# Substitutions in a nanobody against Cyclase

The target is Cyclase: MQRVLFIDRMDPQNADQVAKIWATHDATGLPQKIGVARRTLYRFHGLYVHMVEAVDDIEGDLVDRIFDARNVPSFIETGDALAGFLEPYSPDFRNLKDTAAEEFYQWHA

The starting nanobody, numbered sequentially along its chain: QLQLVESGGGLVQAGGSMRLSCAASRNELRYYAGWHRQAPGKQRELVAKIIGGDTDNADSVKGRFTISRDNTKNTVYLQMNSLKVEDTAVYYCAAYNHFSDYEYWGQGTQVTVSS

All structures and binding outcomes here are computed predictions, and none has been measured.

## Y31I+Y104K

With Y31I+Y104K, would the binder hold the target more firmly?

No, less firmly, by prediction. In the starting design, binder Y31 in CDR1 rests against target E87 and P88, while binder Y104 in CDR3 hydrogen-bonds to target D80. The variant cannot be placed reliably on the target, so its contacts offer no explanation. The starting design remains the current lead.

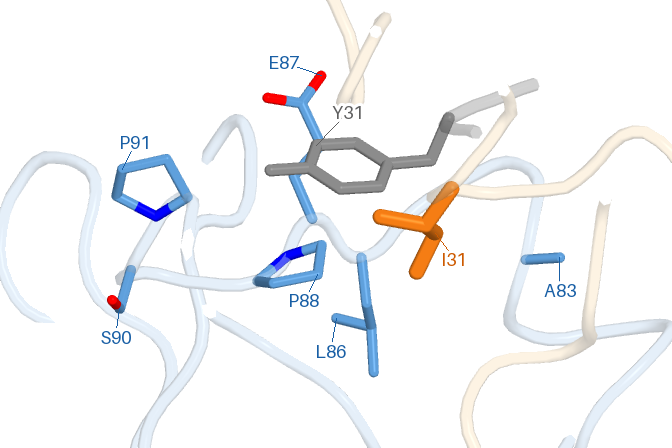
Y31I near target E87 and P88, with the old side chain gray, the new one orange and target residues blue. Here and below, any dashes link polar atoms that lie close in one sampled model; the text goes by what most predictions agree on, which may be fewer bonds.

## Y102Q

Is binding impaired by Y102Q?

Not at all; predicted binding is greatly enhanced. The CDR3 tyrosine only grazes target N71 and I76. Glutamine hydrogen-bonds to N71 and the target's R70 backbone and lies against I76, suggesting that a slim, flexible amide suits this polar spot. Binder F99 also gains target W22, F75 and T78 while leaving L86, though binder N97 loses its hydrogen bond to target D80. Y102Q is carried forward.

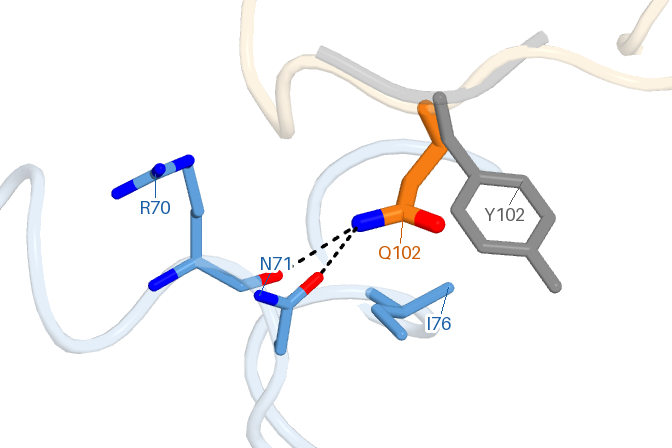
Y102Q beside target R70, N71 and I76.

## F99V+Q102H

What's the likely effect of F99V+Q102H?

Likely a loss in binding. Binder F99 in CDR3 occupies a largely hydrophobic pocket formed by target W22, F75, T78, G79, L82 and L96; the short valine reaches only G79. Binder H102 keeps target I76 but lacks glutamine's hydrogen bonds. Either loss could be responsible.

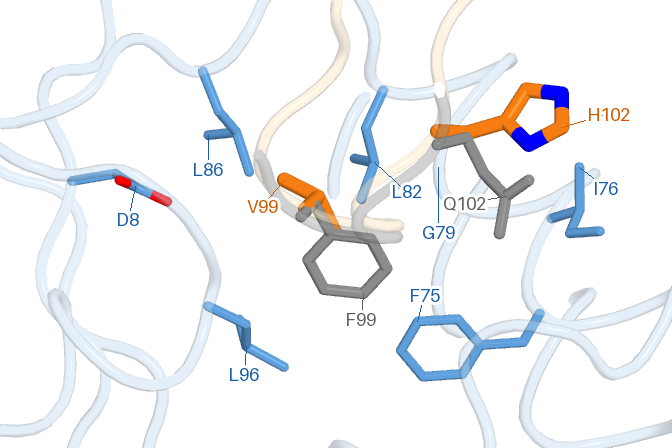
F99V+Q102H among target F75, I76, G79 and L82.

## R30Y+Y104F

Is the R30Y+Y104F variant going to bind the target worse?

Yes, far worse, according to the prediction. At binder position 30 in CDR1, tyrosine keeps arginine's contacts with target A83 and G84 and adds E87, but removes a positive charge near that acid. Binder F104 lacks the hydroxyl that bonds to target D80, and binder N27 loses its bond to the D80 backbone. These polar losses may outweigh the added packing.

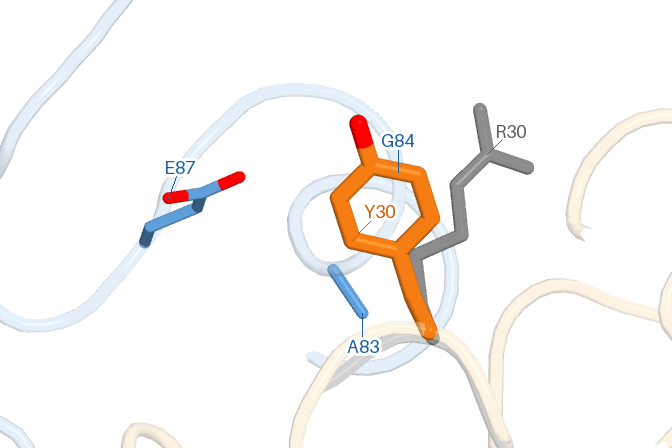
R30Y beside target A83, G84 and E87.

## Y32R+H98P

How does Y32R+H98P affect affinity for the target?

Computed affinity decreases sharply. Binder H98 in CDR3 hydrogen-bonds to target D8 and pairs backbone to backbone with target L96. Proline, which has neither a polar side chain nor a backbone NH, loses both bonds. In CDR1, binder R32 keeps tyrosine's bonds to the backbone of target P91 and F93 but loses P88. Proline is the likelier cause, though it is not tested alone.

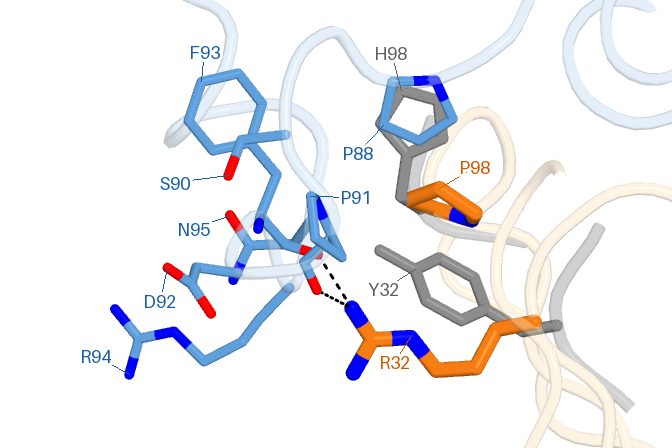
Y32R+H98P near target P88, P91, F93 and N95.

## F99L+S100T

Would F99L+S100T give the binder a firmer hold?

No, the modelled hold is about as firm as before. Binder L99 touches target L82 and L86, giving up most of the pocket. Binder T100 keeps serine's contact with target F75 and adds G79, while binder D101 gains target N95. These gains may offset the loss, and neither substitution is kept.

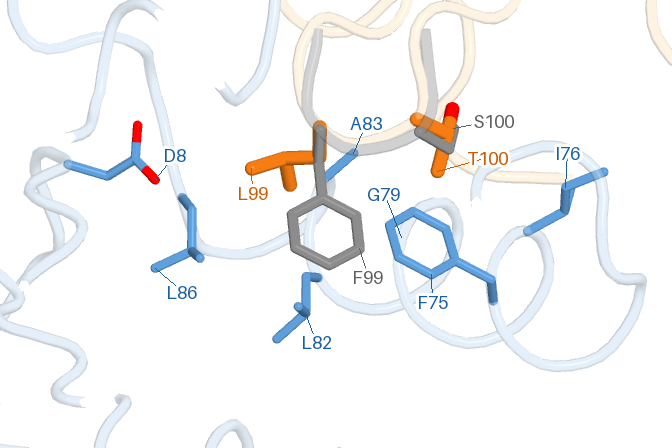
F99L+S100T among target F75, G79, L82 and L86.

## E28N+Y31M

Does E28N+Y31M impair binding?

No, it is predicted to enhance it. Binder E28 in CDR1 sits close to target D80, and neutral asparagine presumably relieves that repulsion while hardly touching the target. Binder M31 keeps target P88 and trades E87 for L82 and A83, nonpolar partners that suit methionine. Binder R30 also gains a salt bridge to target E87. The credit cannot be divided, and both substitutions join Y102Q in the current lead.

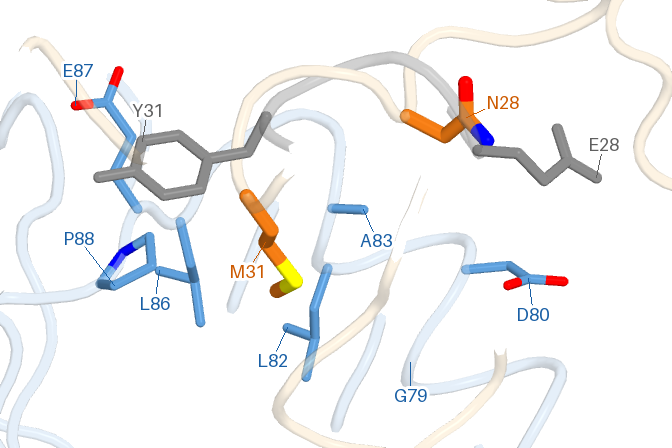
E28N+Y31M near target D80, L82, A83 and P88.

## H98I

What is H98I likely to do?

It is likely to weaken binding. Isoleucine lies against target P88, F93, R94 and N95, but histidine's hydrogen bond to target D8 and its backbone pairing with L96 are gone. Nonpolar contact apparently cannot replace those directional bonds.

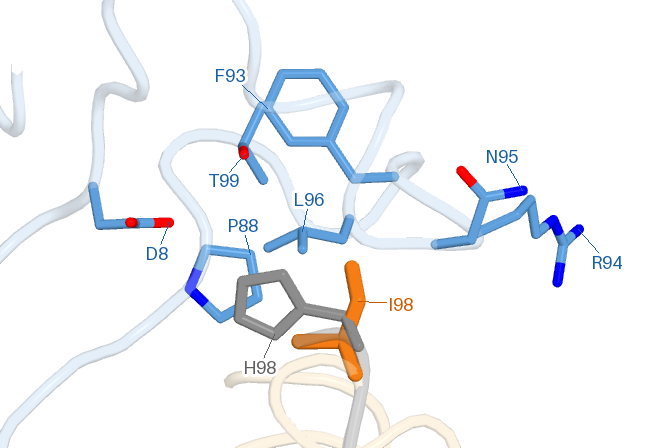
H98I among target D8, P88, N95 and L96.

## S100T

Will the S100T variant bind the target worse?

Yes, it is predicted to bind far worse. Serine and threonine both touch target F75, but binder M31, N97 and F99 lose contact with target L82, G79 and T78, respectively. The extra methyl may nudge the loop, although the contacts hardly explain so large a drop. Threonine is tolerated alongside F99L in the earlier lead, so its cost seems to depend on its surroundings.

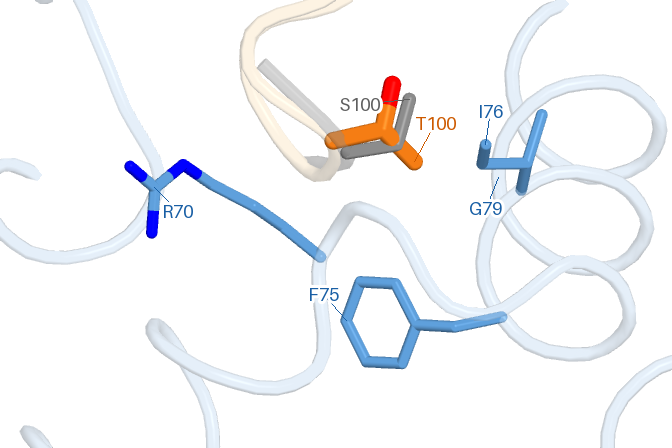
S100T beside target F75, I76 and G79.

## D54R+F99M

What does D54R+F99M do to affinity?

Predicted affinity decreases. In CDR2, binder R54 settles against target P91, which aspartate only brushes. Binder M99 contacts target L82 and L86 but loses the rest of the pocket, including aromatic W22 and F75. Giving up the ring plausibly costs more than arginine adds.

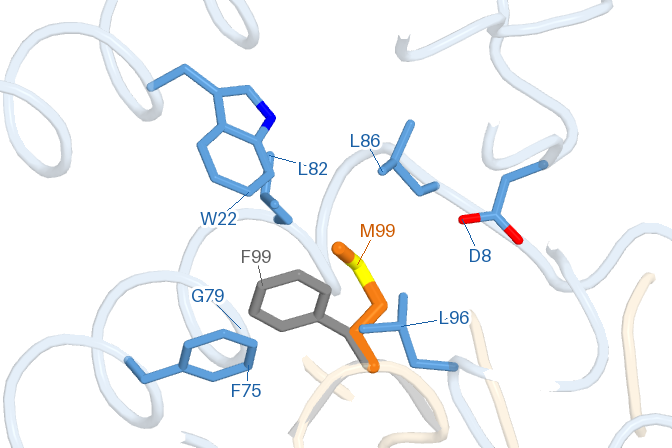
F99M among target W22, F75, L82 and L86.

## N27Q+H98V

Would the binder grip the target more firmly with N27Q+H98V?

No, the computed grip is much weaker. In CDR1, binder Q27 keeps the backbone pairing with target G84 but loses asparagine's additional bond to that backbone. Binder V98 touches target P88, R94 and N95 without bonding to D8 or L96. This echoes H98I, though both substitutions may contribute.

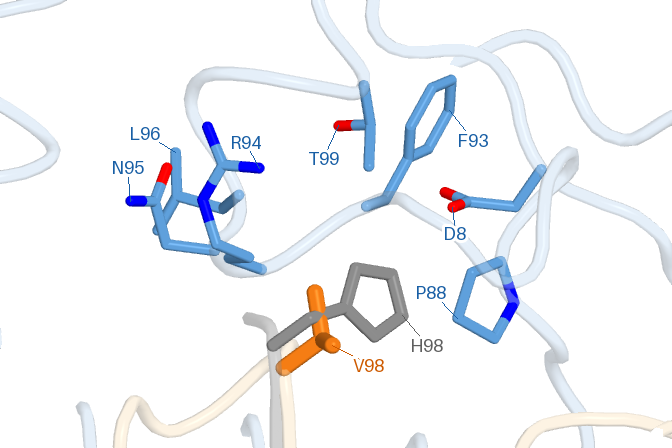
H98V near target D8, P88, R94 and L96.

## R30I+F99Y

Is binding impaired by R30I+F99Y?

Yes, predicted binding is severely impaired. Binder R30 forms a salt bridge with target E87, bonds to the G84 backbone and touches F85; isoleucine makes no lasting contact. Binder Y99 hydrogen-bonds to target D8 and the E87 backbone but leaves W22 and F75. Its hydroxyl may draw the ring toward polar partners and away from the aromatic ones.

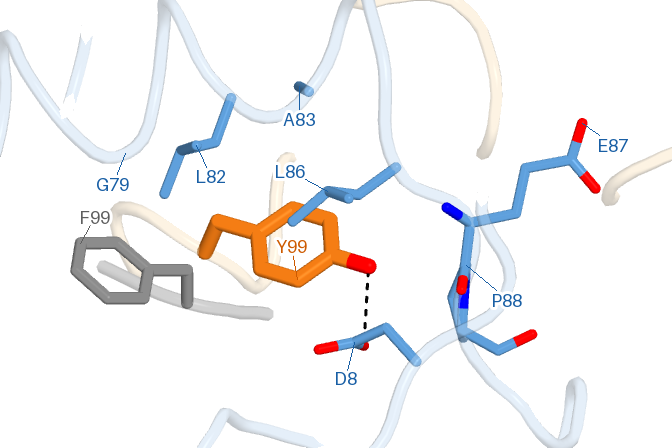
F99Y among target D8, L82, L86 and E87.

## R30K+S100K

What's the likely result of R30K+S100K?

Likely a large loss in binding. At binder position 30, lysine keeps the charge but lacks the guanidinium group with which arginine engages target E87. At position 100, it puts a long, charged chain where serine meets target F75. No dependable bound arrangement emerges, so these explanations remain conjecture.

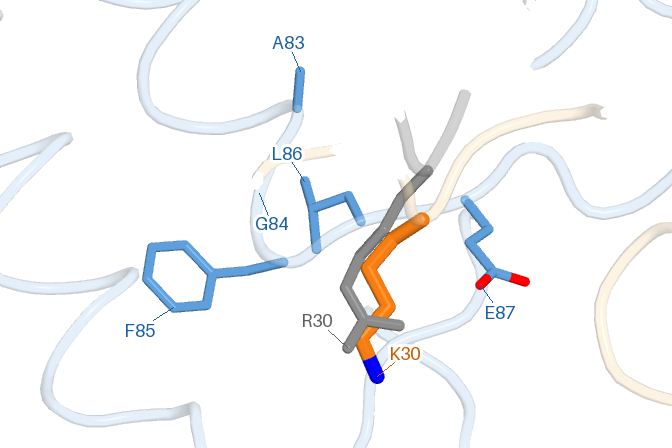
R30K beside target G84, F85 and E87.

## F99W+S100R

Is the F99W+S100R variant going to bind worse?

Yes, much worse, as modelled. Binder W99 contacts target F6, W22, L82, L86 and L96 and hydrogen-bonds to D8. Binder R100 bonds to target N71 and forms a salt bridge with D80. Yet neither position now touches target F75, and binder M31 loses target L82 and P88. Fitting adjacent bulky residues may cost more than their new bonds return.

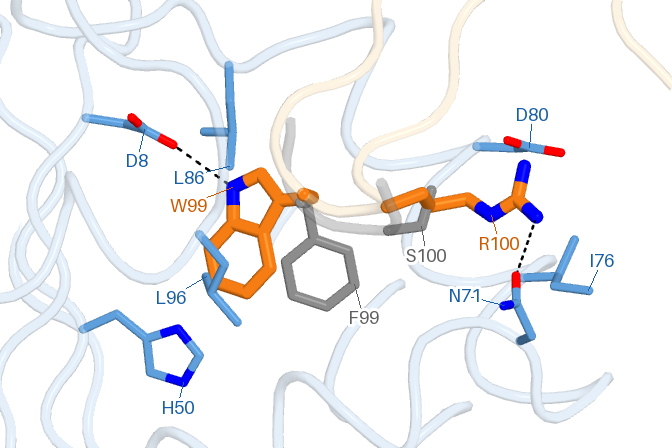
F99W+S100R among target D8, N71, D80 and L96.

## G52L

How does affinity respond to G52L?

It is expected to decrease. Binder G52 in CDR2 scarcely reaches target E87, whereas leucine lies against E87, P88, S90 and P91. However, binder R30 loses its bond to target G84 and its contact with F85, and binder M31 loses target L82. The added bulk appears to unsettle CDR1.

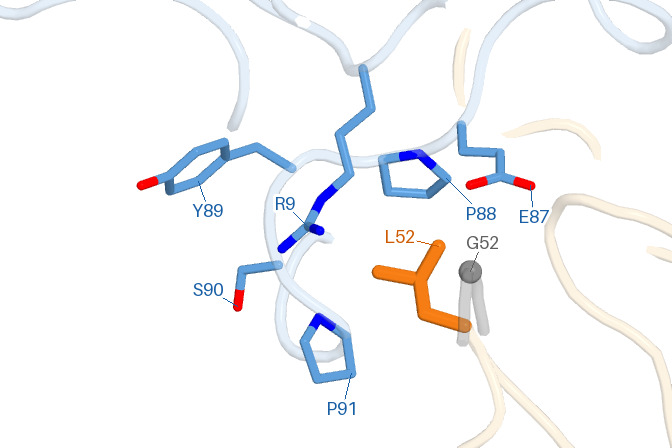
G52L beside target E87, P88, S90 and P91.

## Y32E+F99W

With Y32E+F99W, would the binder hold on more firmly?

Yes, more firmly, by prediction. In this background, neither tyrosine nor glutamate at binder position 32 makes persistent target contact. Binder W99 retains target W22, F75, L82 and L96, and exchanges T78 and G79 for F6, H50 and I66. With serine beside it instead of arginine, the larger ring seems to fill the pocket better, although Y32E may also contribute. Both substitutions are kept.

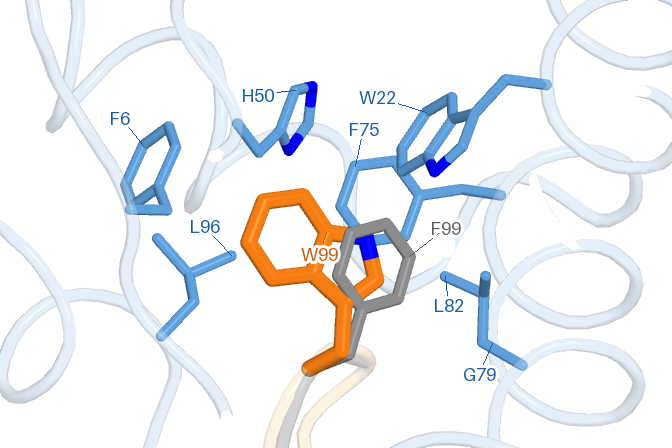
F99W among target F6, W22, H50, F75, L82 and L96.

## E28N+Y31M+Y32E+F99W+Q102 in one design

The best design overall carries E28N+Y31M+Y32E+F99W+Y102Q. It is predicted to bind far better than the start, with a confidently modelled interface.

Its sequence: QLQLVESGGGLVQAGGSMRLSCAASRNNLRMEAGWHRQAPGKQRELVAKIIGGDTDNADSVKGRFTISRDNTKNTVYLQMNSLKVEDTAVYYCAAYNHWSDQEYWGQGTQVTVSS

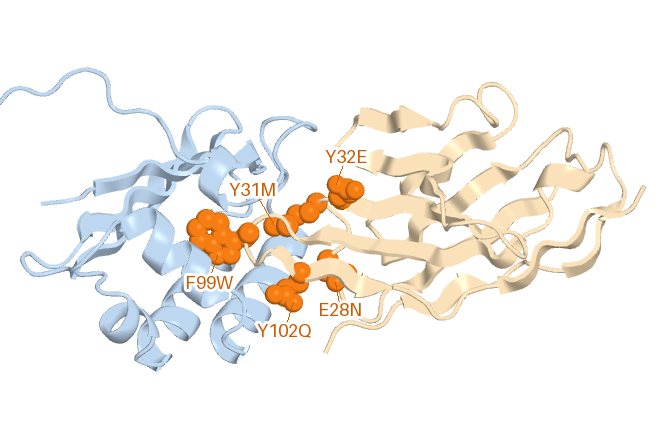
The whole final complex, with the target pale blue, the binder pale orange and side chains that differ from the start as orange spheres.

## What does this target want from a binder?

In CDR3, the predictions favor a large aromatic side chain without a hydroxyl at 99, in the pocket around target W22, F75 and L82. Tryptophan appears in the best design, while leucine breaks even in one pairing. Around it they favor histidine at 98 for target D8 and L96, a small serine at 100, and glutamine at 102 for target R70 and N71, the only gain traced to a single substitution. Binder D101 and Y104 keep their polar links to target R70 and D80.

In CDR1, they favor asparagine at 27 for target G84, a neutral residue at 28 near target D80, arginine at 30 for target E87, and methionine at 31 against target L82 and A83. All of these preferences rest on paired substitutions.

The predictions argue against nonpolar residues at binder position 98, leucine at 52 and, in most settings tried, anything larger than serine at 100. New contacts seem to help little when they displace the ones already anchoring these loops.